Researcher: The target is a helicase from Microbacterium, with this sequence: MRMIDGSDRAEWTIDVGGLSRGDLIARLDACGIHRNPFAEILLADAVFDDAAHETVAVVERSVSDLGFPDGATLPDVFGAAARHGLGLCPPITAPYLRLATLDQASAPDSILSTGRAPTGSLHVASPPLRADHDYPKGFYLRVIDGVPWLRGYRCDDEYVLSPGDRLAFRVLGSGPNS

The starting minibinder is: SKEEKLRVLRSELAELREDFAEFEELIERAEKGDKKAAKQLKFKAKDIIIQLVSFLKRVEKVLSE

A model of the two together, with the target as the first chain:
């Protein structure tokens, strides 16, 4: 597994799946990755049981990169991603991306490295597992003062993400990038 | 170790500070007439409560050693 670091538009190619839920959780624990209550709820979903392995190319984009200088809702952001050749990551992606990003030192321009209110959280754009808004919508990733987190969040379809909020999307298509 | 547990607690506190800052921004937008932001206040408040309960449990873990 290899990560390309140092860019707001970094591209990663990562392996997702191939572990049982128990093995995945054991690896998260062994790496000192902490979780909030919403992440625990998501990880309990059956989608994590013996998920098949696949390789996923992931890129990071801000809400403003997708054409929303004043912010946008999650459905609007997901819709705009398609027009940029981007799609949603598999539902199981965030824990594997969290593991893959442990090789990354805190970026020098990341607010996470300064301990201030972070703008460097990375949402993982995956299809919601359930339509119920009380059920967590998905995961986001953070490193704060050297502590890696896999976190879940809730929101409804009217919540507005800020222009600086960042999301990981799946790269669509098979054409050459250059 | 207790030092590691306190570091984790501090990092969780940093998340809570961000949650409250976001809540304040929702209030500001609601004051400017943003009805979507106003509807989010209850939703976000419930999220903060859930995360405060988690924070308390982590404090208890630190103190139990």
């Amino acid at each position: 597994m290899r990560m390309i670091d140092g860019s707001d538009r970094a591209e990663w190619t990562i392996d997702v799946g191939g572990l049982s839920r128990g093995d995945l959780i054991a690896r998260l624990d062994a790496c000192g990755i902490h979780r909030n209550p919403f992440a625990e709820i998501l990880l309990a979903d059956a989608v994590f049981d013996d998920a098949a392995h696949e390789t996923v190319a992931v890129v990071e984009r801000s809400v403003s990169d997708l054409g929303f200088p004043d912010g946008a809702t999650l459905p609007d952001v997901f819709g705009a991603a398609a027009r940029h050749g981007l799609g949603l990551c598999p539902p199981i992606t965030a824990p594997y991306l969290r593991l893959a990003t442990l090789d990354q030192a805190s970026a020098p321009d990341s607010i996470l490295s300064t301990g201030r209110a972070p703008t460097g959280s990375l949402h993982v754009a995956s299809p919601p597992l359930r339509a119920d808004h009380d059920y967590p919508k998905g995961f986001y990733l953070r490193v704060i003062d050297g502590v890696p987190w896999l976190r879940g969040y809730r929101c409804d379809d009217e919540y507005v993400l800020s222009p600086g909020d960042r999301l990981a999307f799946r790269v669509l298509g098979s054409g050459p990038n250059s | 170790s207790k030092e590691e547990k306190l570091r984790v607690l501090r990092s969780e506190l940093a998340e809570l500070r961000e949650d409250f800052a976001e809540f304040e921004e929702l209030i500001e937008r609601a004051e400017k007439g943003d009805k979507k932001a106003a509807k989010q206040l209850k939703f976000k408040a419930k999220d903060i409560i859930i995360q405060l309960v988690s924070f308390l449990k982590r404090v208890e873990k630190v103190l139990s050693e």

Modeller: All the structures and binding outcomes here come from computation, and none has been measured.

Researcher: What does p.Gln51Lys do to the binder?

Modeller: It is predicted to be harmless, with no gain, so the starting design remains the parent sequence. In helix 2, lysine still rests against target Phe38 but loses glutamine's hydrogen bond to target Arg151. Among other shifts, binder Lys46 gains a salt bridge to target Asp134 while binder Glu15 loses one to target Arg142, so the changes may offset each other.

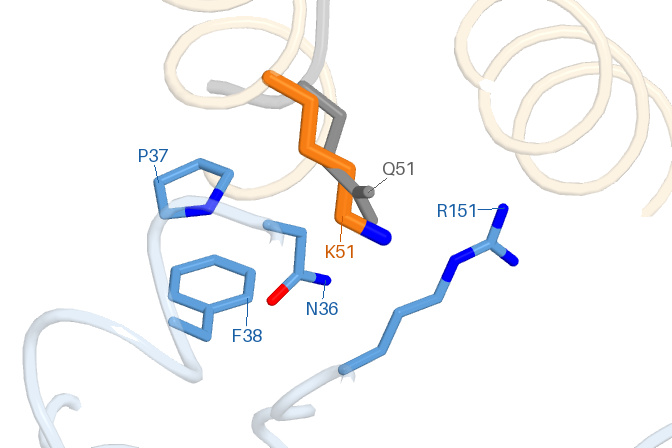
The p.Gln51Lys site, with the old side chain gray, the new one orange, and target Asn36, Pro37, Phe38 and Arg151 blue. In every panel, a dashed line is a polar contact in that particular model; the text goes by what most predictions agree on, which may be fewer bonds.

Researcher: What about p.Ser11Leu/p.Glu22Lys/p.Gln40Asn?

Modeller: That is a much poorer predicted binder, with no reliable placement on the target. In the parent sequence, Ser11, Glu22 and Gln40 hydrogen-bond to target Trp149, Tyr159 and Asp156, respectively. Disrupting those bonds could explain the drop, but no single replacement can be blamed.

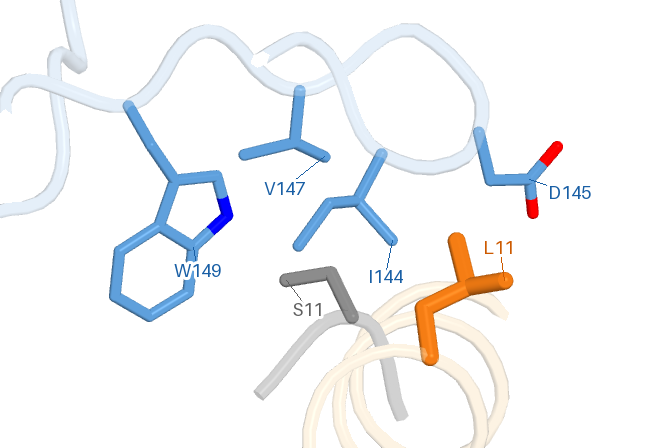
The p.Ser11Leu site beside target Ile144, Val147 and Trp149.

Researcher: How does p.Glu15Asp fare?

Modeller: It scores below the parent sequence. Aspartate in helix 1 keeps the salt bridges to target Arg142 and Arg151, but loses the hydrogen bond to Tyr140 and the close fit against that ring and the arginines. Glutamate's extra reach seems to matter alongside its charge.

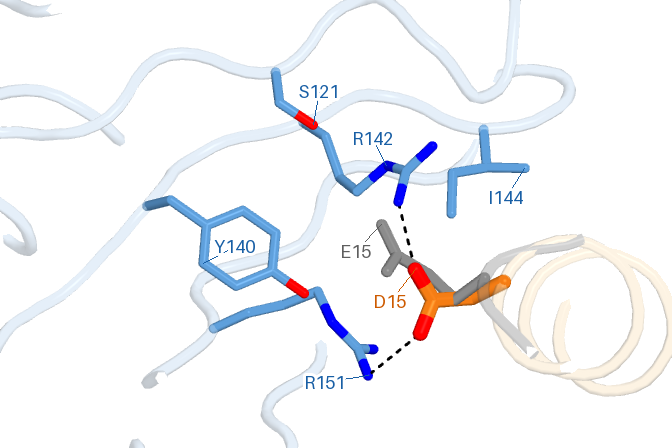
The p.Glu15Asp site with target Tyr140, Arg142, Ile144 and Arg151.

Researcher: And p.Ile50Leu?

Modeller: The calculation strongly disfavors it. Isoleucine in helix 2 lies against target Pro37 and Phe38, whereas leucine meets only Phe38. Both are hydrophobic and of equal size, so branching close to the backbone probably fits this surface better.

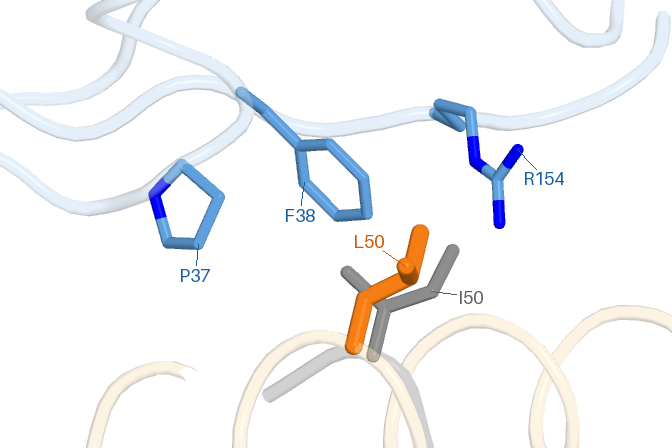
The p.Ile50Leu site near target Pro37, Phe38 and Arg154.

Researcher: What happens with p.Glu12Asp?

Modeller: It is a better predicted binder and becomes the parent sequence. This helix 1 residue stays against target Trp149 and gains a salt bridge to target Arg151, which binder Glu15 gives up. Binder Val8 and Ser11 also add contacts along the target's strands. The shorter side chain may put its charge in a better place and let the helix settle.

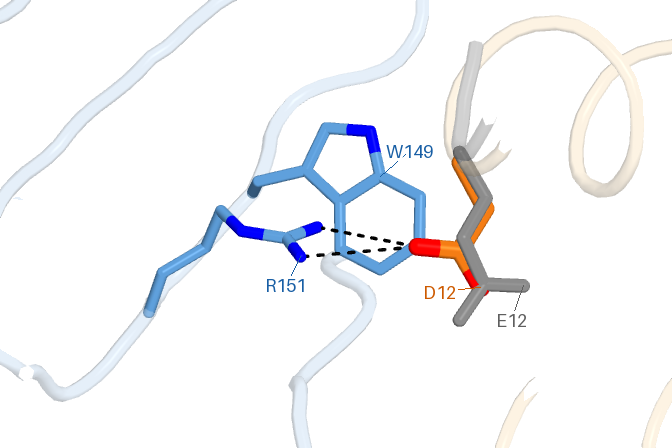
The p.Glu12Asp site with target Trp149 and Arg151.

Researcher: What comes of p.Val8Phe/p.Phe43His/p.Asp47Gln?

Modeller: This step scores far below the new parent sequence and yields no trustworthy complex. Binder Val8 normally nestles among target His34, Val147 and Trp149, binder Phe43 meets target His133, Arg154 and Cys155, and binder Asp47 forms a salt bridge with Arg154. Crowding at position 8 and lost charge at 47 are plausible causes that this step cannot separate.

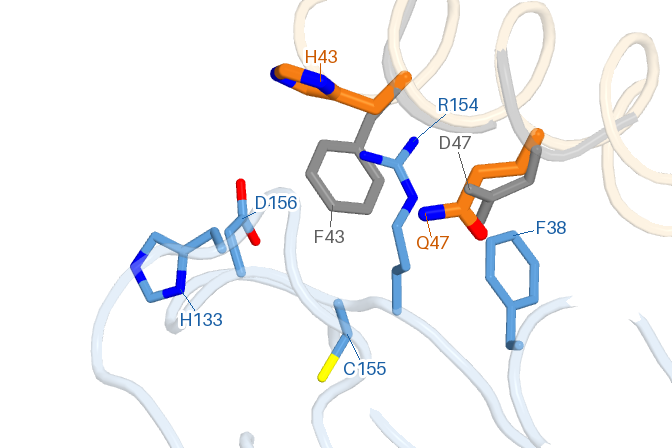
The p.Phe43His/p.Asp47Gln sites, overlaid on the earlier design's pose, with target Phe38, His133 and Arg154.

Researcher: And p.Arg58Ala?

Modeller: It is expected to be a much weaker binder. From helix 2, arginine hydrogen-bonds to the backbone of target Arg35 and leans on target Trp149. Alanine makes no lasting contact, presumably being too short to span the gap.

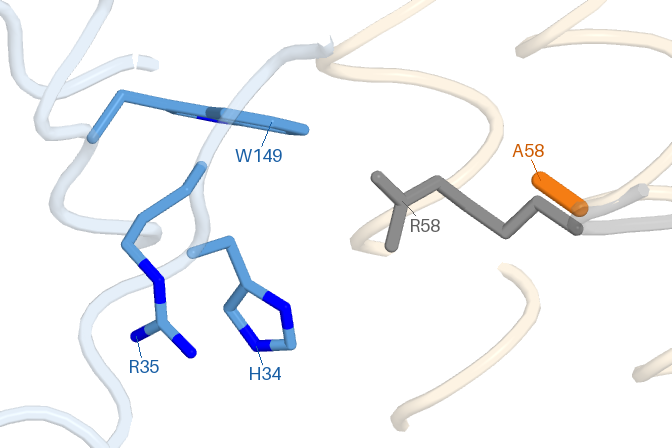
The p.Arg58Ala site near target His34, Arg35 and Trp149.

Researcher: How about p.Ser11Glu?

Modeller: It is predicted to be very harmful. Serine fits among target Ile144, Val147 and Trp149, hydrogen-bonding to Trp149 and the Ile144 backbone. Glutamate still touches Trp149 but bonds to target His34 instead. The binder shifts, and its Arg7 and Val8 leave target Val147. This largely hydrophobic spot seems unsuited to a long, charged side chain.

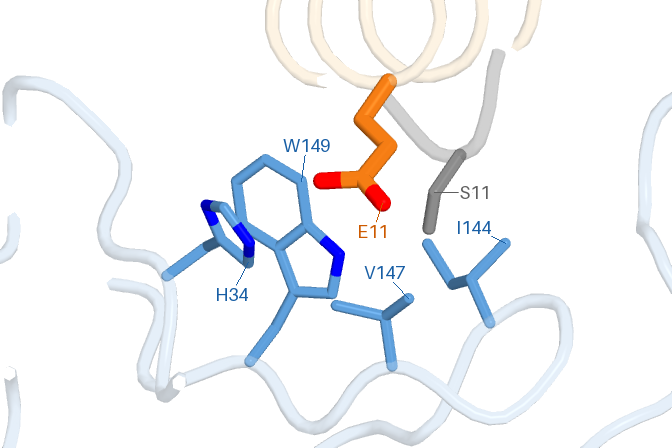
The p.Ser11Glu site with target His34, Ile144, Val147 and Trp149.

Researcher: What does p.Arg7Lys do?

Modeller: It scores about level with the parent sequence, which keeps Arg7. Either side chain lies against target Val147 from helix 1, suggesting that both hydrocarbon stems serve equally well.

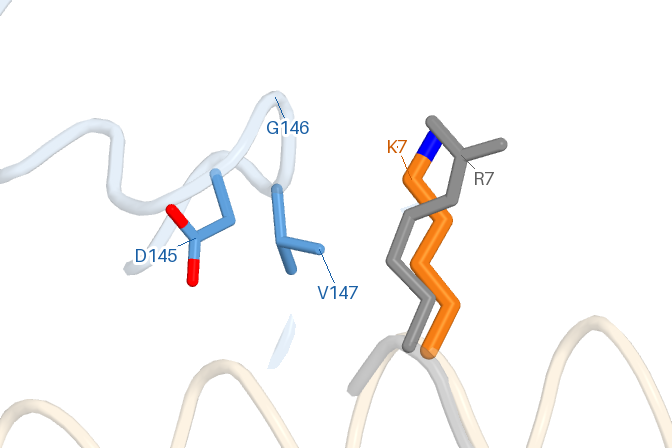
The p.Arg7Lys site beside target Asp145, Gly146 and Val147.

Researcher: And p.Glu18Tyr/p.Gln40Lys/p.Phe43Ser?

Modeller: The calculation disfavors the combination. At binder position 18, tyrosine gives up the salt bridge to target Arg142, touching Arg116, Ala117 and Pro118 and hydrogen-bonding to Tyr159 instead. Binder Lys40 trades a hydrogen bond to target Asp156 for salt bridges to Asp156 and Glu158. Binder Ser43 only grazes target Arg154, losing phenylalanine's broad contact. The gains apparently fail to cover the losses, though each replacement's share is unknown.

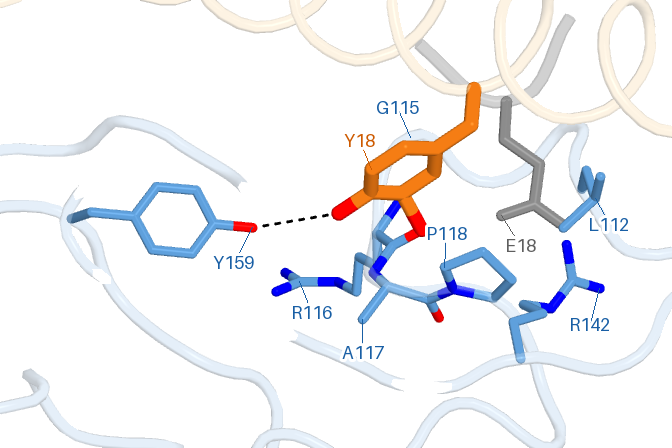
The p.Glu18Tyr site with target Arg116, Pro118, Arg142 and Tyr159.

Researcher: What about p.Glu15Thr/p.Asp19Ser/p.Glu22Asp, all in helix 1?

Modeller: Together they make a poorer predicted binder. Its Thr15 touches target Arg151 but loses Tyr140 and Arg142, and its Asp22 no longer reaches target Tyr159. Position 19 has no stable contact before or after. Shortening at 15 and 22 is the likelier cause, consistent with the earlier aspartate at 15.

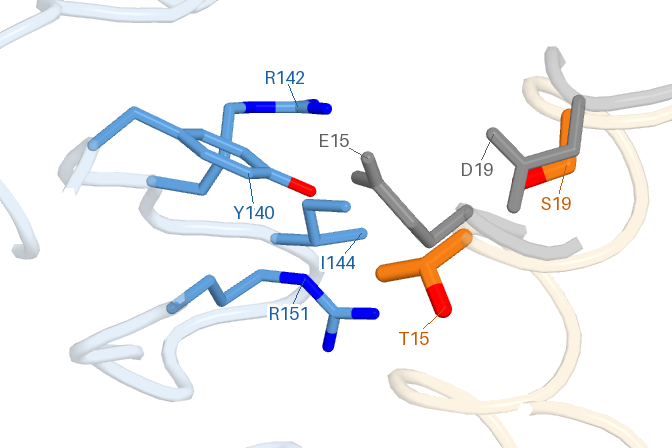
The p.Glu15Thr/p.Asp19Ser sites with target Tyr140, Arg142 and Arg151.

Researcher: How does p.Arg7His/p.Lys39Leu/p.Asp47Phe turn out?

Modeller: It is expected to be a far weaker binder, and its position on the target is uncertain. In the parent sequence, Arg7 touches target Val147, Lys39 only brushes target Glu158, and Asp47 sits against target Phe38 and pairs with Arg154. Removing that salt bridge is again a suspect, though the accompanying replacements leave it unproven.

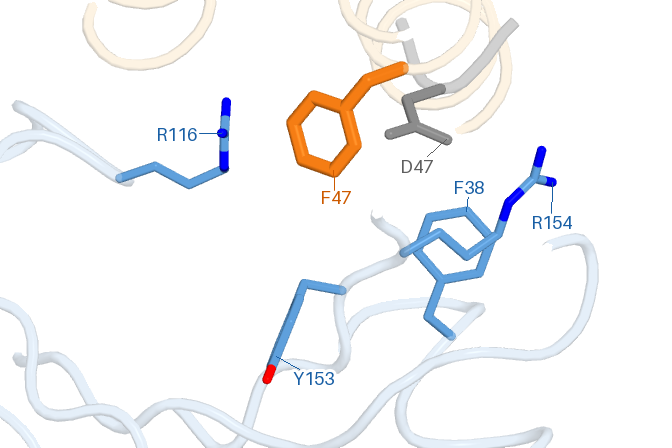
The p.Asp47Phe site near target Phe38, Tyr153 and Arg154.

Researcher: And p.Ser11Tyr/p.Ala21Glu/p.Ile50Leu?

Modeller: This step is strongly disfavored, and no dependable binding arrangement emerges. Binder Leu50 is already predicted to be very harmful alone, and tyrosine may crowd the space Ser11 occupies by target Ile144 and Trp149. Binder Ala21 has no persistent contact to lose.

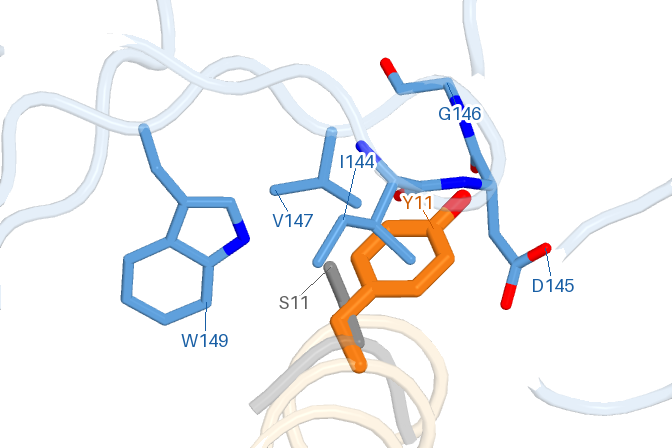
The p.Ser11Tyr site, overlaid on the earlier design's pose, with target Ile144, Val147 and Trp149.

Researcher: What is the effect of p.Glu18Thr?

Modeller: It is predicted to be harmful. Glutamate touches target Ile111 and forms a salt bridge with Arg142, while threonine only skims that area. Hydrogen bonds from binder Glu22 to target Tyr159 and binder Phe43 to target Arg154 also disappear. A long acidic side chain appears useful here.

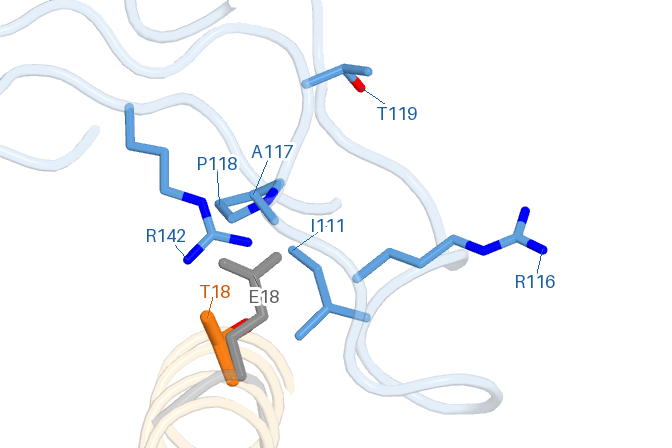
The p.Glu18Thr site with target Ile111, Arg116, Pro118 and Arg142.

Researcher: What about p.Gln40Thr/p.Lys46Ser/p.Ser54Gly, in helix 2?

Modeller: It scores about the same as the parent sequence and is not carried forward. Binder Thr40 loses the hydrogen bond to target Asp156, and binder Gly54 keeps little of serine's contact with target Pro37. In possible compensation, binder Ser46 hydrogen-bonds to target Arg154, which lysine hardly meets, and binder Glu15 regains its salt bridge to target Arg151.

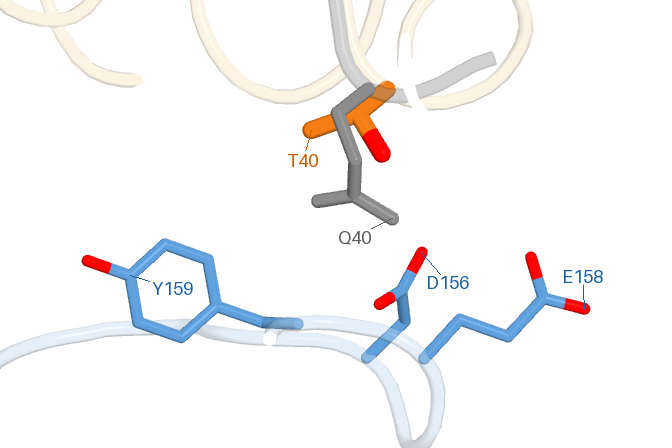
The p.Gln40Thr site beside target Asp156, Glu158 and Tyr159.

Researcher: And p.Ala14Thr/p.Gln40His/p.Phe43Met?

Modeller: This step scores above the parent sequence and takes its place. Binder Thr14 rests on target Ile144, which alanine scarcely reaches. Binder His40 keeps the hydrogen bond to target Asp156 and the contact with Tyr159, and adds Glu158. Binder Met43 retains target His133 and Cys155 but releases Arg154. Elsewhere, binder Glu15 regains its salt bridge to target Arg151, while binder Ser11 loses some contact. Fuller packing at 14 and 40 may explain the gain, but the credit belongs to the set.

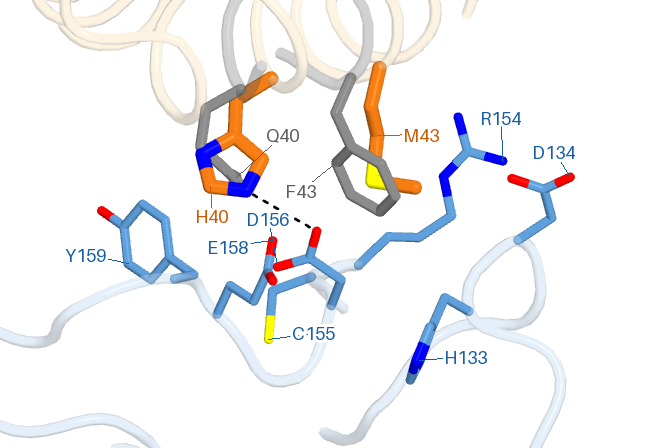
The p.Gln40His/p.Phe43Met sites with target His133, Cys155, Asp156, Glu158 and Tyr159.

Researcher: Which design is best overall?

Modeller: The one carrying p.Glu12Asp/p.Ala14Thr/p.Gln40His/p.Phe43Met. It is a far better predicted binder than the start, with a confidently modelled interface.

Its sequence is: SKEEKLRVLRSDLTELREDFAEFEELIERAEKGDKKAAKHLKMKAKDIIIQLVSFLKRVEKVLSE

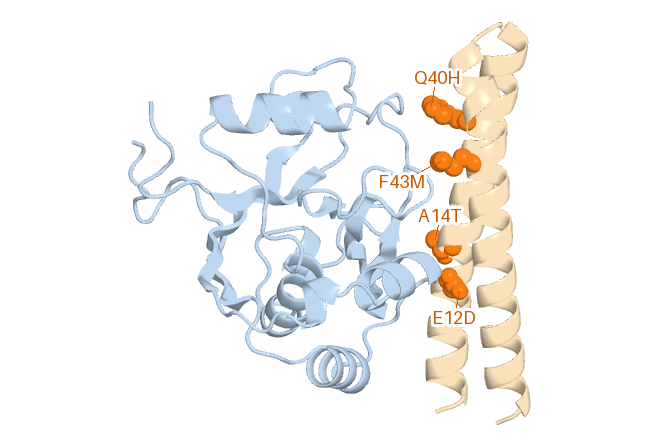
The whole final complex, with the target pale blue, the binder pale orange, and side chains that differ from the start as orange spheres.

Researcher: What does this target want from a binder?

Modeller: On helix 1, the predictions favor acids of particular lengths facing target Arg142 and Arg151: aspartate at 12, and glutamate at 15 and 18. They favor a small serine at 11, flanked by Val8 and Thr14, against the target's Ile144, Val147 and Trp149 patch.

On helix 2, they favor isoleucine at 50 against target Pro37 and Phe38, and arginine at 58 reaching the target's Arg35 backbone and Trp149. Binder Asp47 opposite target Arg154 looks worth keeping, and His40 and Met43 fit well, though evidence for these comes only from combined replacements. Binder positions 7 and 51 tolerate lysine.

The predictions argue against shortening binder residues 15, 18 or 58, putting a large side chain at 11, or swapping Ile50 even for the similar leucine.